# Interleukin-1 and a Two-Helix Binder: Reading an Interface One Mutation at a Time

The target is interleukin-1 from Metatheria, possibly one domain of it: FMIKISFMVPQEKEIHDIHQYVWVLQGSMLVAVPNDETVKAVTLEEAPCRDDNLENGKGIPIYIGIKGRDICLACEMSGKAAVLQLLNKKIWDLYQSKEAQLPFVFYRNYTGSTHTLESAACPGWFICTSREQNQPVKMTQNLGKHNTAFYLN

The starting binder, a 78-residue miniprotein: PSYEELLREYRIANRLKAYVEQEIRQFYEQGGNKDGGSPASEKKLKKYQEQYPELQELMKILEEMIERFERKEREEQQ

This is the structural model for those sequences.
């Protein structure tokens, strides 16, 4: 009785922020950079998290991977700050799990034409980019200081 | 399948249905089809539109199976 929807999962998404920066992979980090014809922007993979015990009202729970790599985004507390991690993980393995792999879960919330991405493991912490170019993609709990709004196409 | 497995499959299908609904809504709210959209965007939308009724049908099947288990349980309690 399993749904055969593999052609919809994972869904490929292109991401940029309100400053039109795209994401590139530099070593083990994502960096937000101005887009031009020399930039090799990553394509994200998105899959819904199937765990039915997750908090309602925070958006759609998803897993986020990087196309062409066995890498997924994760978030865990390190001391008093949440740290965005790129971990060796196949997004399909996360999707197939009926229980949430919580460090890999983000709530995607749609507001107008942009989305926010809140960590499920670190409530109140959102994926963010700086106004300054060529800065790492990070986590923030200060929504007024950093950009947390993204276009996902 | 067990009763608990059916309940879980139903709730999973419902979450996927909500996910597909939001993807379709985002396509239209971003005006992606004003100029016919790009071939890639239209292909994505078509896939979602094809999947949605399949999810609805699966949910109906699961509802019937769940109801049968619940009815059998009530009859055994009498």
């Amino acid at each position: 009785f399993m749904i055969k929807i593999s052609f919809m999962v994972p869904q490929e998404k292109e991401i940029h922020d309100i400053h039109q920066y795209v994401w590139v992979l530099q070593g083990s980090m994502l960096v937000a950079v101005p887009n031009d014809e020399t930039v090799k922007a990553v394509t994200l993979e998105e899959a819904p998290c199937r765990d039915d015990n997750l908090e309602n009202g925070k958006g759609i729970p998803i897993y986020i991977g990087i196309k062409g790599r066995d890498i997924c985004l994760a978030c865990e507390m390190s001391g008093k700050a949440a740290v965005l991690q790129l971990l060796n993980k196949k997004i399909w393995d996360l999707y197939q799990s009926k229980e949430a792999q919580l460090p890999f879960v983000f709530y995607r919330n749609y507001t107008g034409s942009t989305h926010t991405l809140e960590s499920a493991a670190c409530p109140g912490w959102f994926i963010c980019t700086s106004r300054e170019q060529n800065q790492p993609v990070k986590m923030t709990q200060n929504l007024g200081k950093h950009n947390t709004a993204f276009y996902l196409n | 399948p067990s009763y608990e497995e059916l309940l879980r499959e139903y709730r999973i299908a419902n979450r996927l249905k909500a996910y597909v609904e939001q993807e379709i809504r985002q396509f239209y709210e971003q005006g992606g089809n004003k100029d016919g959209g790009s071939p890639a965007s239209e292909k994505k939308l078509k896939k979602y539109q094809e999947q949605y009724p399949e999810l609805q049908e699966l949910m109906k099947i699961l509802e019937e199976m769940i109801e049968r288990f619940e009815r059998k349980e009530r009859e055994e309690q009498q």

Every structure and every outcome described here is computed, taken from predicted models scored where the two chains meet, and none of it is measured.

## Helix 1, from D51 to Y110

What happens if the binder's R15, in the first helix, becomes the shorter, uncharged asparagine, R15N? The candidate ranks better and becomes the parent. N15's side chain hydrogen-bonds to the backbone of the target's D51. The starting design has no dependable modelled pose, so we cannot say what R15 was doing before, or why asparagine gains on it.

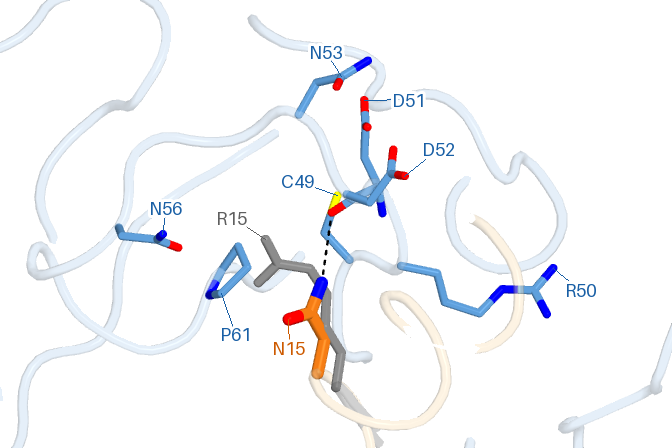
The R15N mutation, with the old side chain in gray, the new one in orange and target residues including R50, D51 and D52 in blue. The close-ups each come from a single predicted structure, whose polar contacts are dashed; the text follows the consensus of the predictions, so the two can differ.

Two turns further along sits the binder's Q22, resting on the target's I60 and Y110 and hydrogen-bonded to R108. Would a negative charge, Q22E, serve better beside that arginine? Predicted affinity decreases, and the parent stays. Opposite charges ought to attract, yet the mutant has no reliable pose, so the contacts leave this result unexplained.

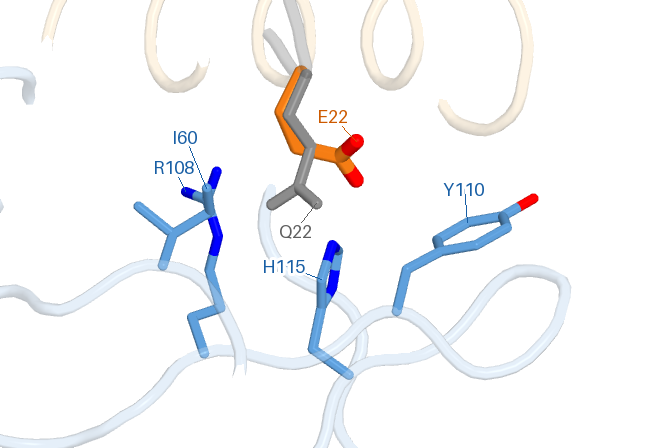
The Q22E mutation beside target residues I60, R108, Y110 and H115.

## Helix 2 beside F7

Now cross to the second helix, where the binder's Q51 lies against the target's F7. Should an aromatic ring meet an aromatic ring, as in Q51F? This candidate ranks worse and is set aside. Phenylalanine looks reasonable on paper, but its placement is uncertain in the model, and nothing in the contacts tells us why it loses.

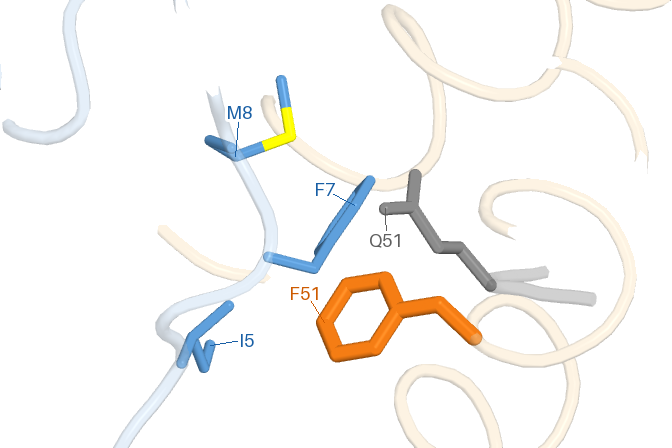
The Q51F mutation near target residues I5, F7 and M8.

## The Y110 end of helix 1, and beyond

The binder's E29, late in helix 1, makes only slight contact with the target's Y110 and G112. Can so lightly engaged a residue have its charge reversed, E29K? The modelled interface deteriorates sharply, and the parent is kept. Such faint contacts cannot account for so large a drop, and K29 has no trustworthy pose to consult.

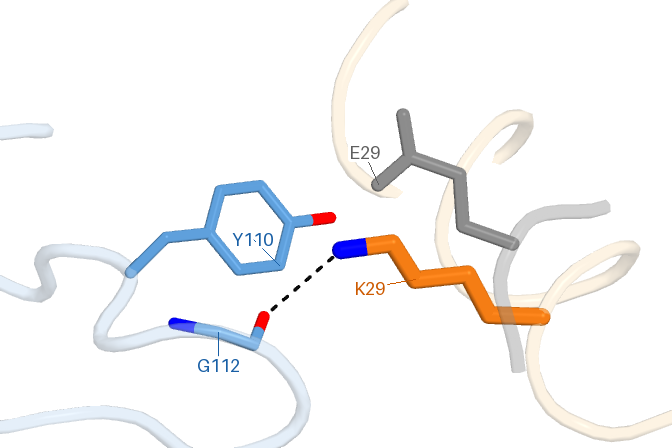
The E29K mutation near target residues Y110 and G112.

What if three binder positions change together: R11L and Q30L in helix 1, M65W in helix 2? Computed binding goes down by a wide margin, so none is carried forward. In the parent, R11 pairs its charge with the target's D52, Q30 touches Y110 and hydrogen-bonds to the backbone of S113, and M65 covers F1. Leucine can neither pair with D52 nor hydrogen-bond through its side chain, which may contribute, but the mutant pose is unreliable and the three effects cannot be separated.

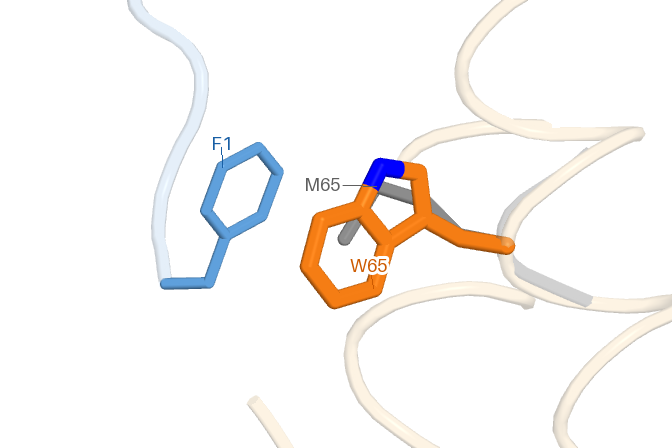
The M65W mutation, laid onto the earlier design's pose, beside target residue F1.

Next, a pair: Q26I in helix 1 and Q51W in helix 2. Does trading two amides for greasy bulk pay? The candidate ranks about level with the parent, which remains in place. I26 gives up hydrogen bonds to the target's H115 and the backbone of L152, but rests on both Y110 and H115. W51 keeps F7 and adds M8, while Q22 loses its touch on Y110. Gains and losses may simply offset.

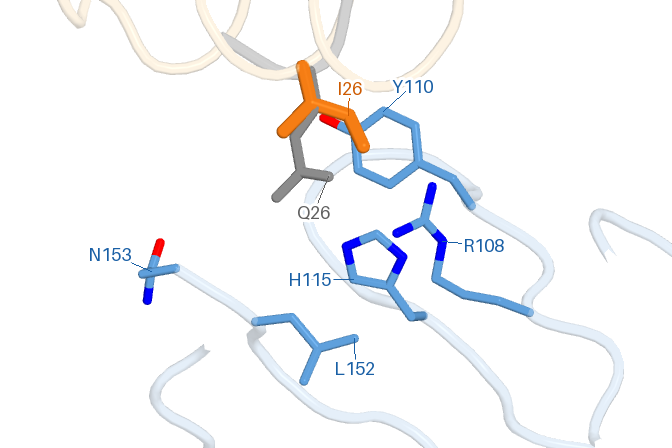
The Q26I mutation among target residues R108, Y110, H115 and L152.

## The R50–D52 loop, K98 and the Q11–K13 strand

Suppose I12Q and N15R in helix 1 are joined by K44R in helix 2, with position 15 returning to its original arginine. Better or worse? Predicted affinity increases, and all three enter the parent. I12 touched only the target's R50; Q12 also reaches D52 and K98, hydrogen-bonding to K98's backbone. R15 keeps the bond to D51's backbone and adds L54's backbone and N56. R44 still bonds to E12's backbone and now lies along Q11 and K13. A few contacts vanish elsewhere, including Y48's hydrogen bond to Q11. The wider polar network probably helps, though no single mutation can claim the gain.

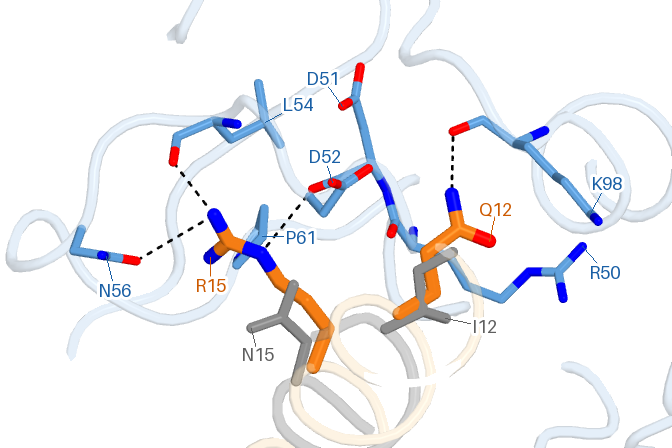
The N15R and I12Q mutations around target residues R50, D51, D52, L54, N56 and K98.

Would this same stretch of helix 1 prefer more grease, through Q12L and L16F? The candidate ranks worse, and the parent holds. L12 still touches R50 and gains I3, but loses D52 and the hydrogen bond to K98's backbone, which a leucine side chain cannot make. F16 trades the target's I5 for I3 and P48 while keeping M8. Nearby, E9 drops its salt bridge with K98. Lost polar contacts may outweigh the added bulk, but the two mutations are not separated.

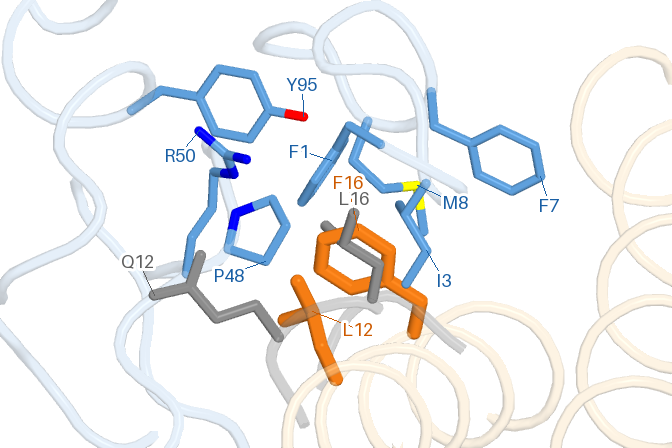
The L16F and Q12L mutations near target residues I3, M8, P48 and R50.

What of E9R in helix 1, with R44N and E54Y in helix 2? The modelled interface deteriorates badly, and all three are dropped. E9 had been paired with the target's K98; R9, carrying the same charge as that lysine, finds no steady contact. N44 keeps Q11 and the backbone of E12 but loses K13. Y54 gains K4, including a hydrogen bond. The lost charge pair at K98 is a plausible contributor, not a proven one.

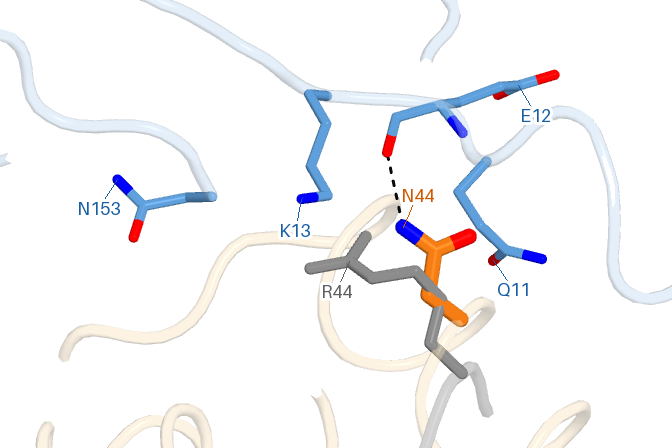
The R44N mutation beside target residues Q11, E12, K13 and N153.

## The charged pocket and the F1 edge

Consider L6F, A18V and E23Q, all in helix 1. Which matters, if any? Computed binding falls steeply, and the parent survives. L6 lies on the target's F1, A18 touches nothing steadily, and E23 forms salt bridges with K13 and R108 despite sitting close to the like-charged E46. Glutamine has no charge to offer those two basic residues, a likely cost. Still, the mutant pose is too uncertain to assign blame.

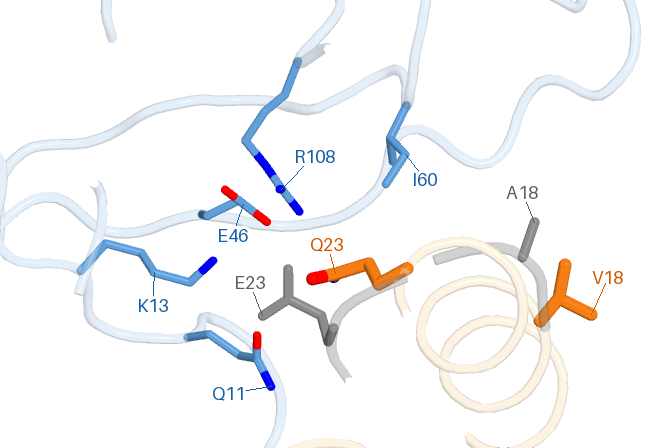
The E23Q and A18V mutations near target residues K13, E46, I60 and R108.

Can L16F do better alongside M65H in helix 2? No: the candidate ranks far worse, and neither mutation is kept. F16 actually keeps I5 and M8 and adds V9 and P48, yet H65 loses the target's F1. Elsewhere E9 again loses K98, and R15 loses N56. More contact at one residue evidently does not guarantee a better interface; the more polar histidine may suit F1 less well than methionine.

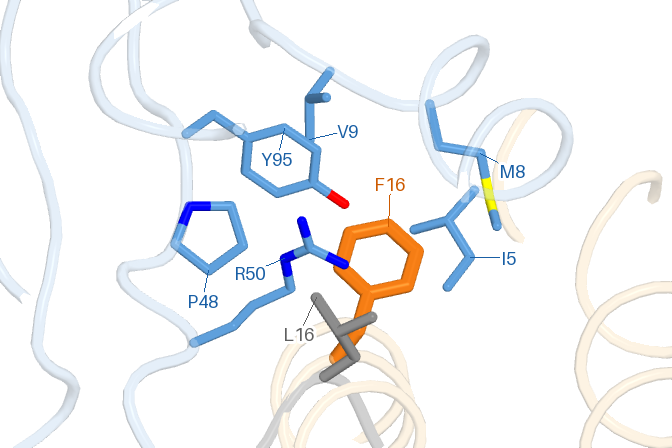
The L16F mutation among target residues I5, M8, V9 and P48.

Q22E failed by itself against an earlier parent. What happens when it returns with Q26I? This time the pair ranks better, and both mutations are carried forward. E22 rests on the target's I60 just as Q22 did, while I26 keeps Y110 and adds H115. Against that, P1 loses F1, and L58 loses I3 and I5. The greasier contact at position 26 may help, but the surrounding design has changed too, and the contacts explain the gain only in part.

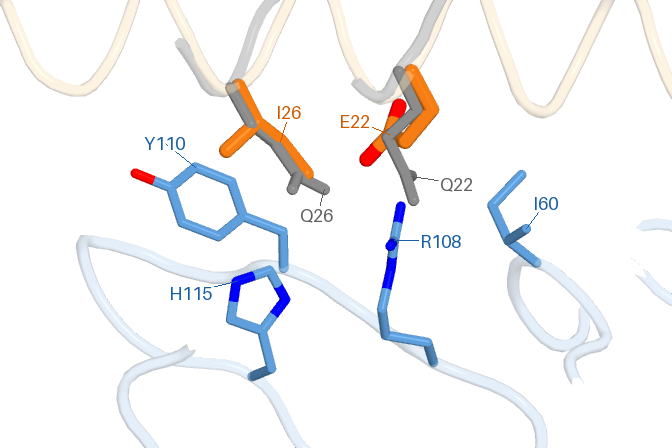
The Q26I and Q22E mutations near target residues I60, R108, Y110 and H115.

Y19, mid-helix 1, lies across the target's E46, P48, I60 and I62 and hydrogen-bonds to E46. Could a small acid replace it, in Y19D, with E57R added on helix 2? Predicted affinity decreases severely, and the parent is unchanged. Aspartate lacks the ring that covers those residues and would bring negative charge towards E46. E57 has no steady target contact, but its mutation is not tested apart, and the new pose is unreliable.

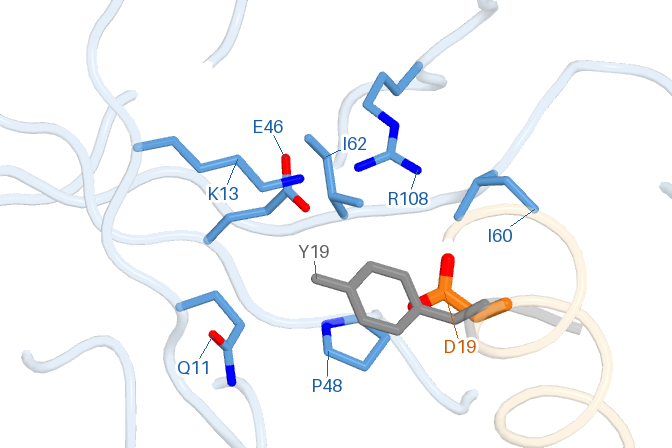
The Y19D mutation, laid onto the earlier design's pose, beside target residues E46, P48, I60 and I62.

## Helix 2 over M8 and Q11

What if D35, in the loop joining the helices, becomes glycine, D35G, while helix 2 takes Y48N? The modelled interface improves, and both mutations join the parent. Position 35 has no steady target contact before or after. Y48 rests on the target's M8 and Q11; N48 gives that up for a hydrogen bond to Q11. In helix 1, R8 now pairs with D52, and Q12 bonds to D52 and the backbone of R50. These polar gains may outweigh L16's lost contact with M8, but which mutation brings them is unclear.

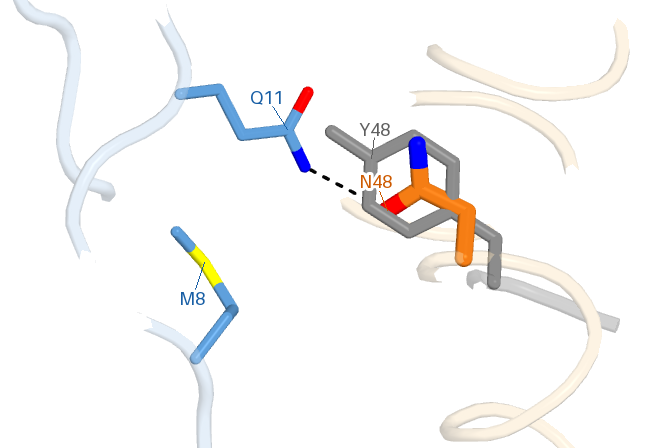
The Y48N mutation near target residues M8 and Q11.

Q51W returns, now with E29D in helix 1 and E64P in helix 2. Does new company change its fortunes? Computed binding goes up, and all three become part of the parent. W51 leaves the target's F7 but covers M8, V9 and Q11, a broad surface for a large ring. D29 keeps its acid, still touches Y110 and adds a hydrogen bond to it. Position 64 touches nothing steadily in either form. R8 and R11 lose their salt bridges with D52, so the gain is a net one, shared among three mutations.

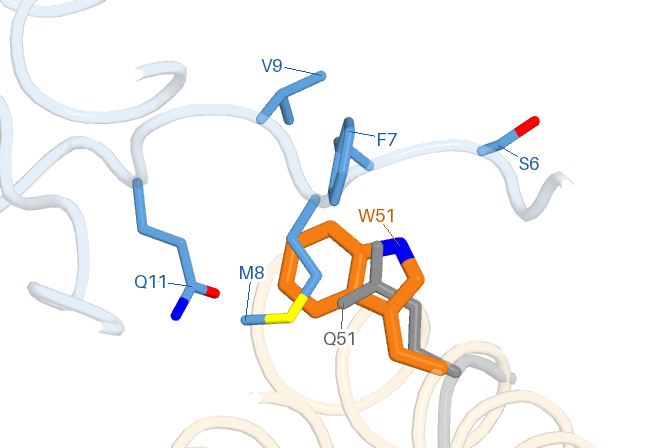
The Q51W mutation among target residues F7, M8, V9 and Q11.

## Helix 1 once more: K98, E99 and E46

Here are two changes in helix 1: R8E, a charge reversal, and Y19W, a larger ring. Do they suit the site? The candidate ranks far worse, and the parent stays. R8 pairs with the target's E99 and bonds to K98's backbone; E8 switches to a salt bridge with R50. W19 keeps its hydrogen bond to E46 and gains V9, but loses M8, I60 and I62. E9's salt bridge with K98 goes as well. Tryptophan's different size and shape may fit poorly here, though R8E could be equally to blame.

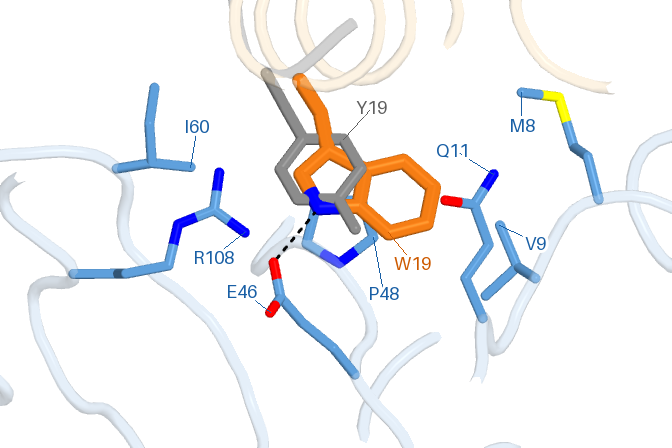
The Y19W mutation near target residues M8, V9, E46, P48 and I60.

And if position 8 keeps its positive charge, as in R8K alone? Predicted affinity is essentially unchanged, so the parent keeps its arginine. K8 gives up K98 and E99 but forms a salt bridge with D52, while M65 loses F1. With acids on both sides, either basic residue can probably find a partner.

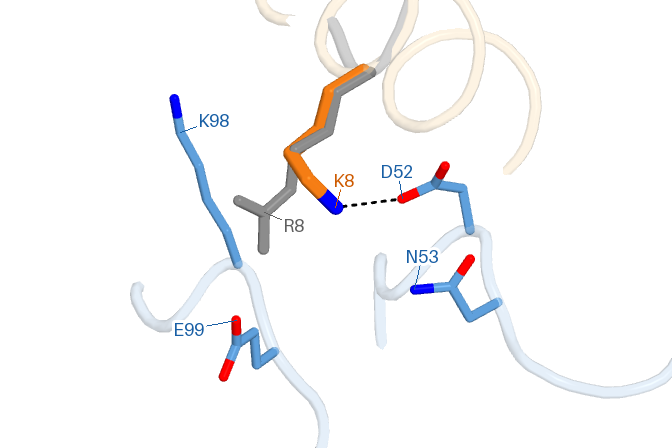
The R8K mutation among target residues D52, K98 and E99.

The best design overall is therefore the parent that gained E29D, Q51W and E64P. It ranks far better than the starting design, and its predicted interface is confident: PSYEELLREYRQANRLKAYVEEEIRIFYDQGGNKGGGSPASEKRLKKNQEWYPELQELMKILEPMIERFERKEREEQQ

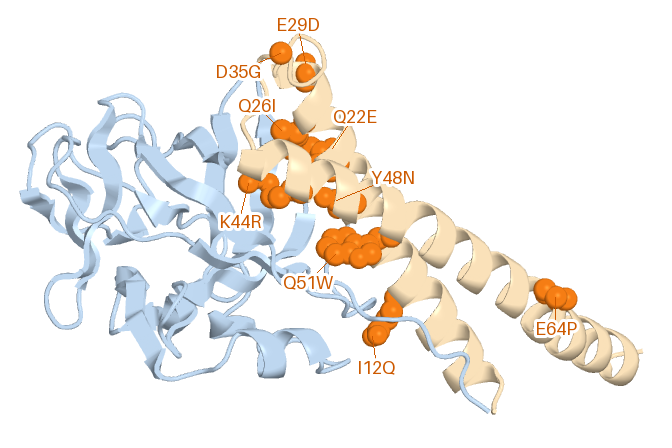
The whole final complex, with the target in pale blue, the binder in pale orange and the side chains that differ from the start as orange spheres.

## What this target wants from a binder

The predictions favor a helix 1 that is polar and charged where it meets the target's loops. Near D52, K98 and E99, they favor a basic residue at 8, where arginine and lysine rank alike, and arginine at 11. Glutamate at 9 answers K98, and glutamine at 12 reaches the loop backbones. Position 15 accepts asparagine or arginine, both of which bond to D51's backbone.

Further along, tyrosine at 19 combines a ring with a hydrogen bond to E46; aspartate and tryptophan both appear in candidates that fall sharply. Glutamate at 23 pairs with K13 and R108. Position 26 accepts isoleucine against Y110, and position 29 favors an acid, since lysine alone is costly. Position 22 depends on its surroundings: glutamate loses alone but belongs to a later gain.

On helix 2, the predictions favor arginine at 44 along Q11 and K13, asparagine at 48 for Q11, and tryptophan at 51 over M8 and V9, where phenylalanine does worse. Methionine at 65 suits F1 better than anything tried there.

What should be avoided? Reversed charge at 9, lost charge at 23, and extra bulk at 16 all appear in losing candidates, but always with other mutations, so these remain cautions rather than proofs.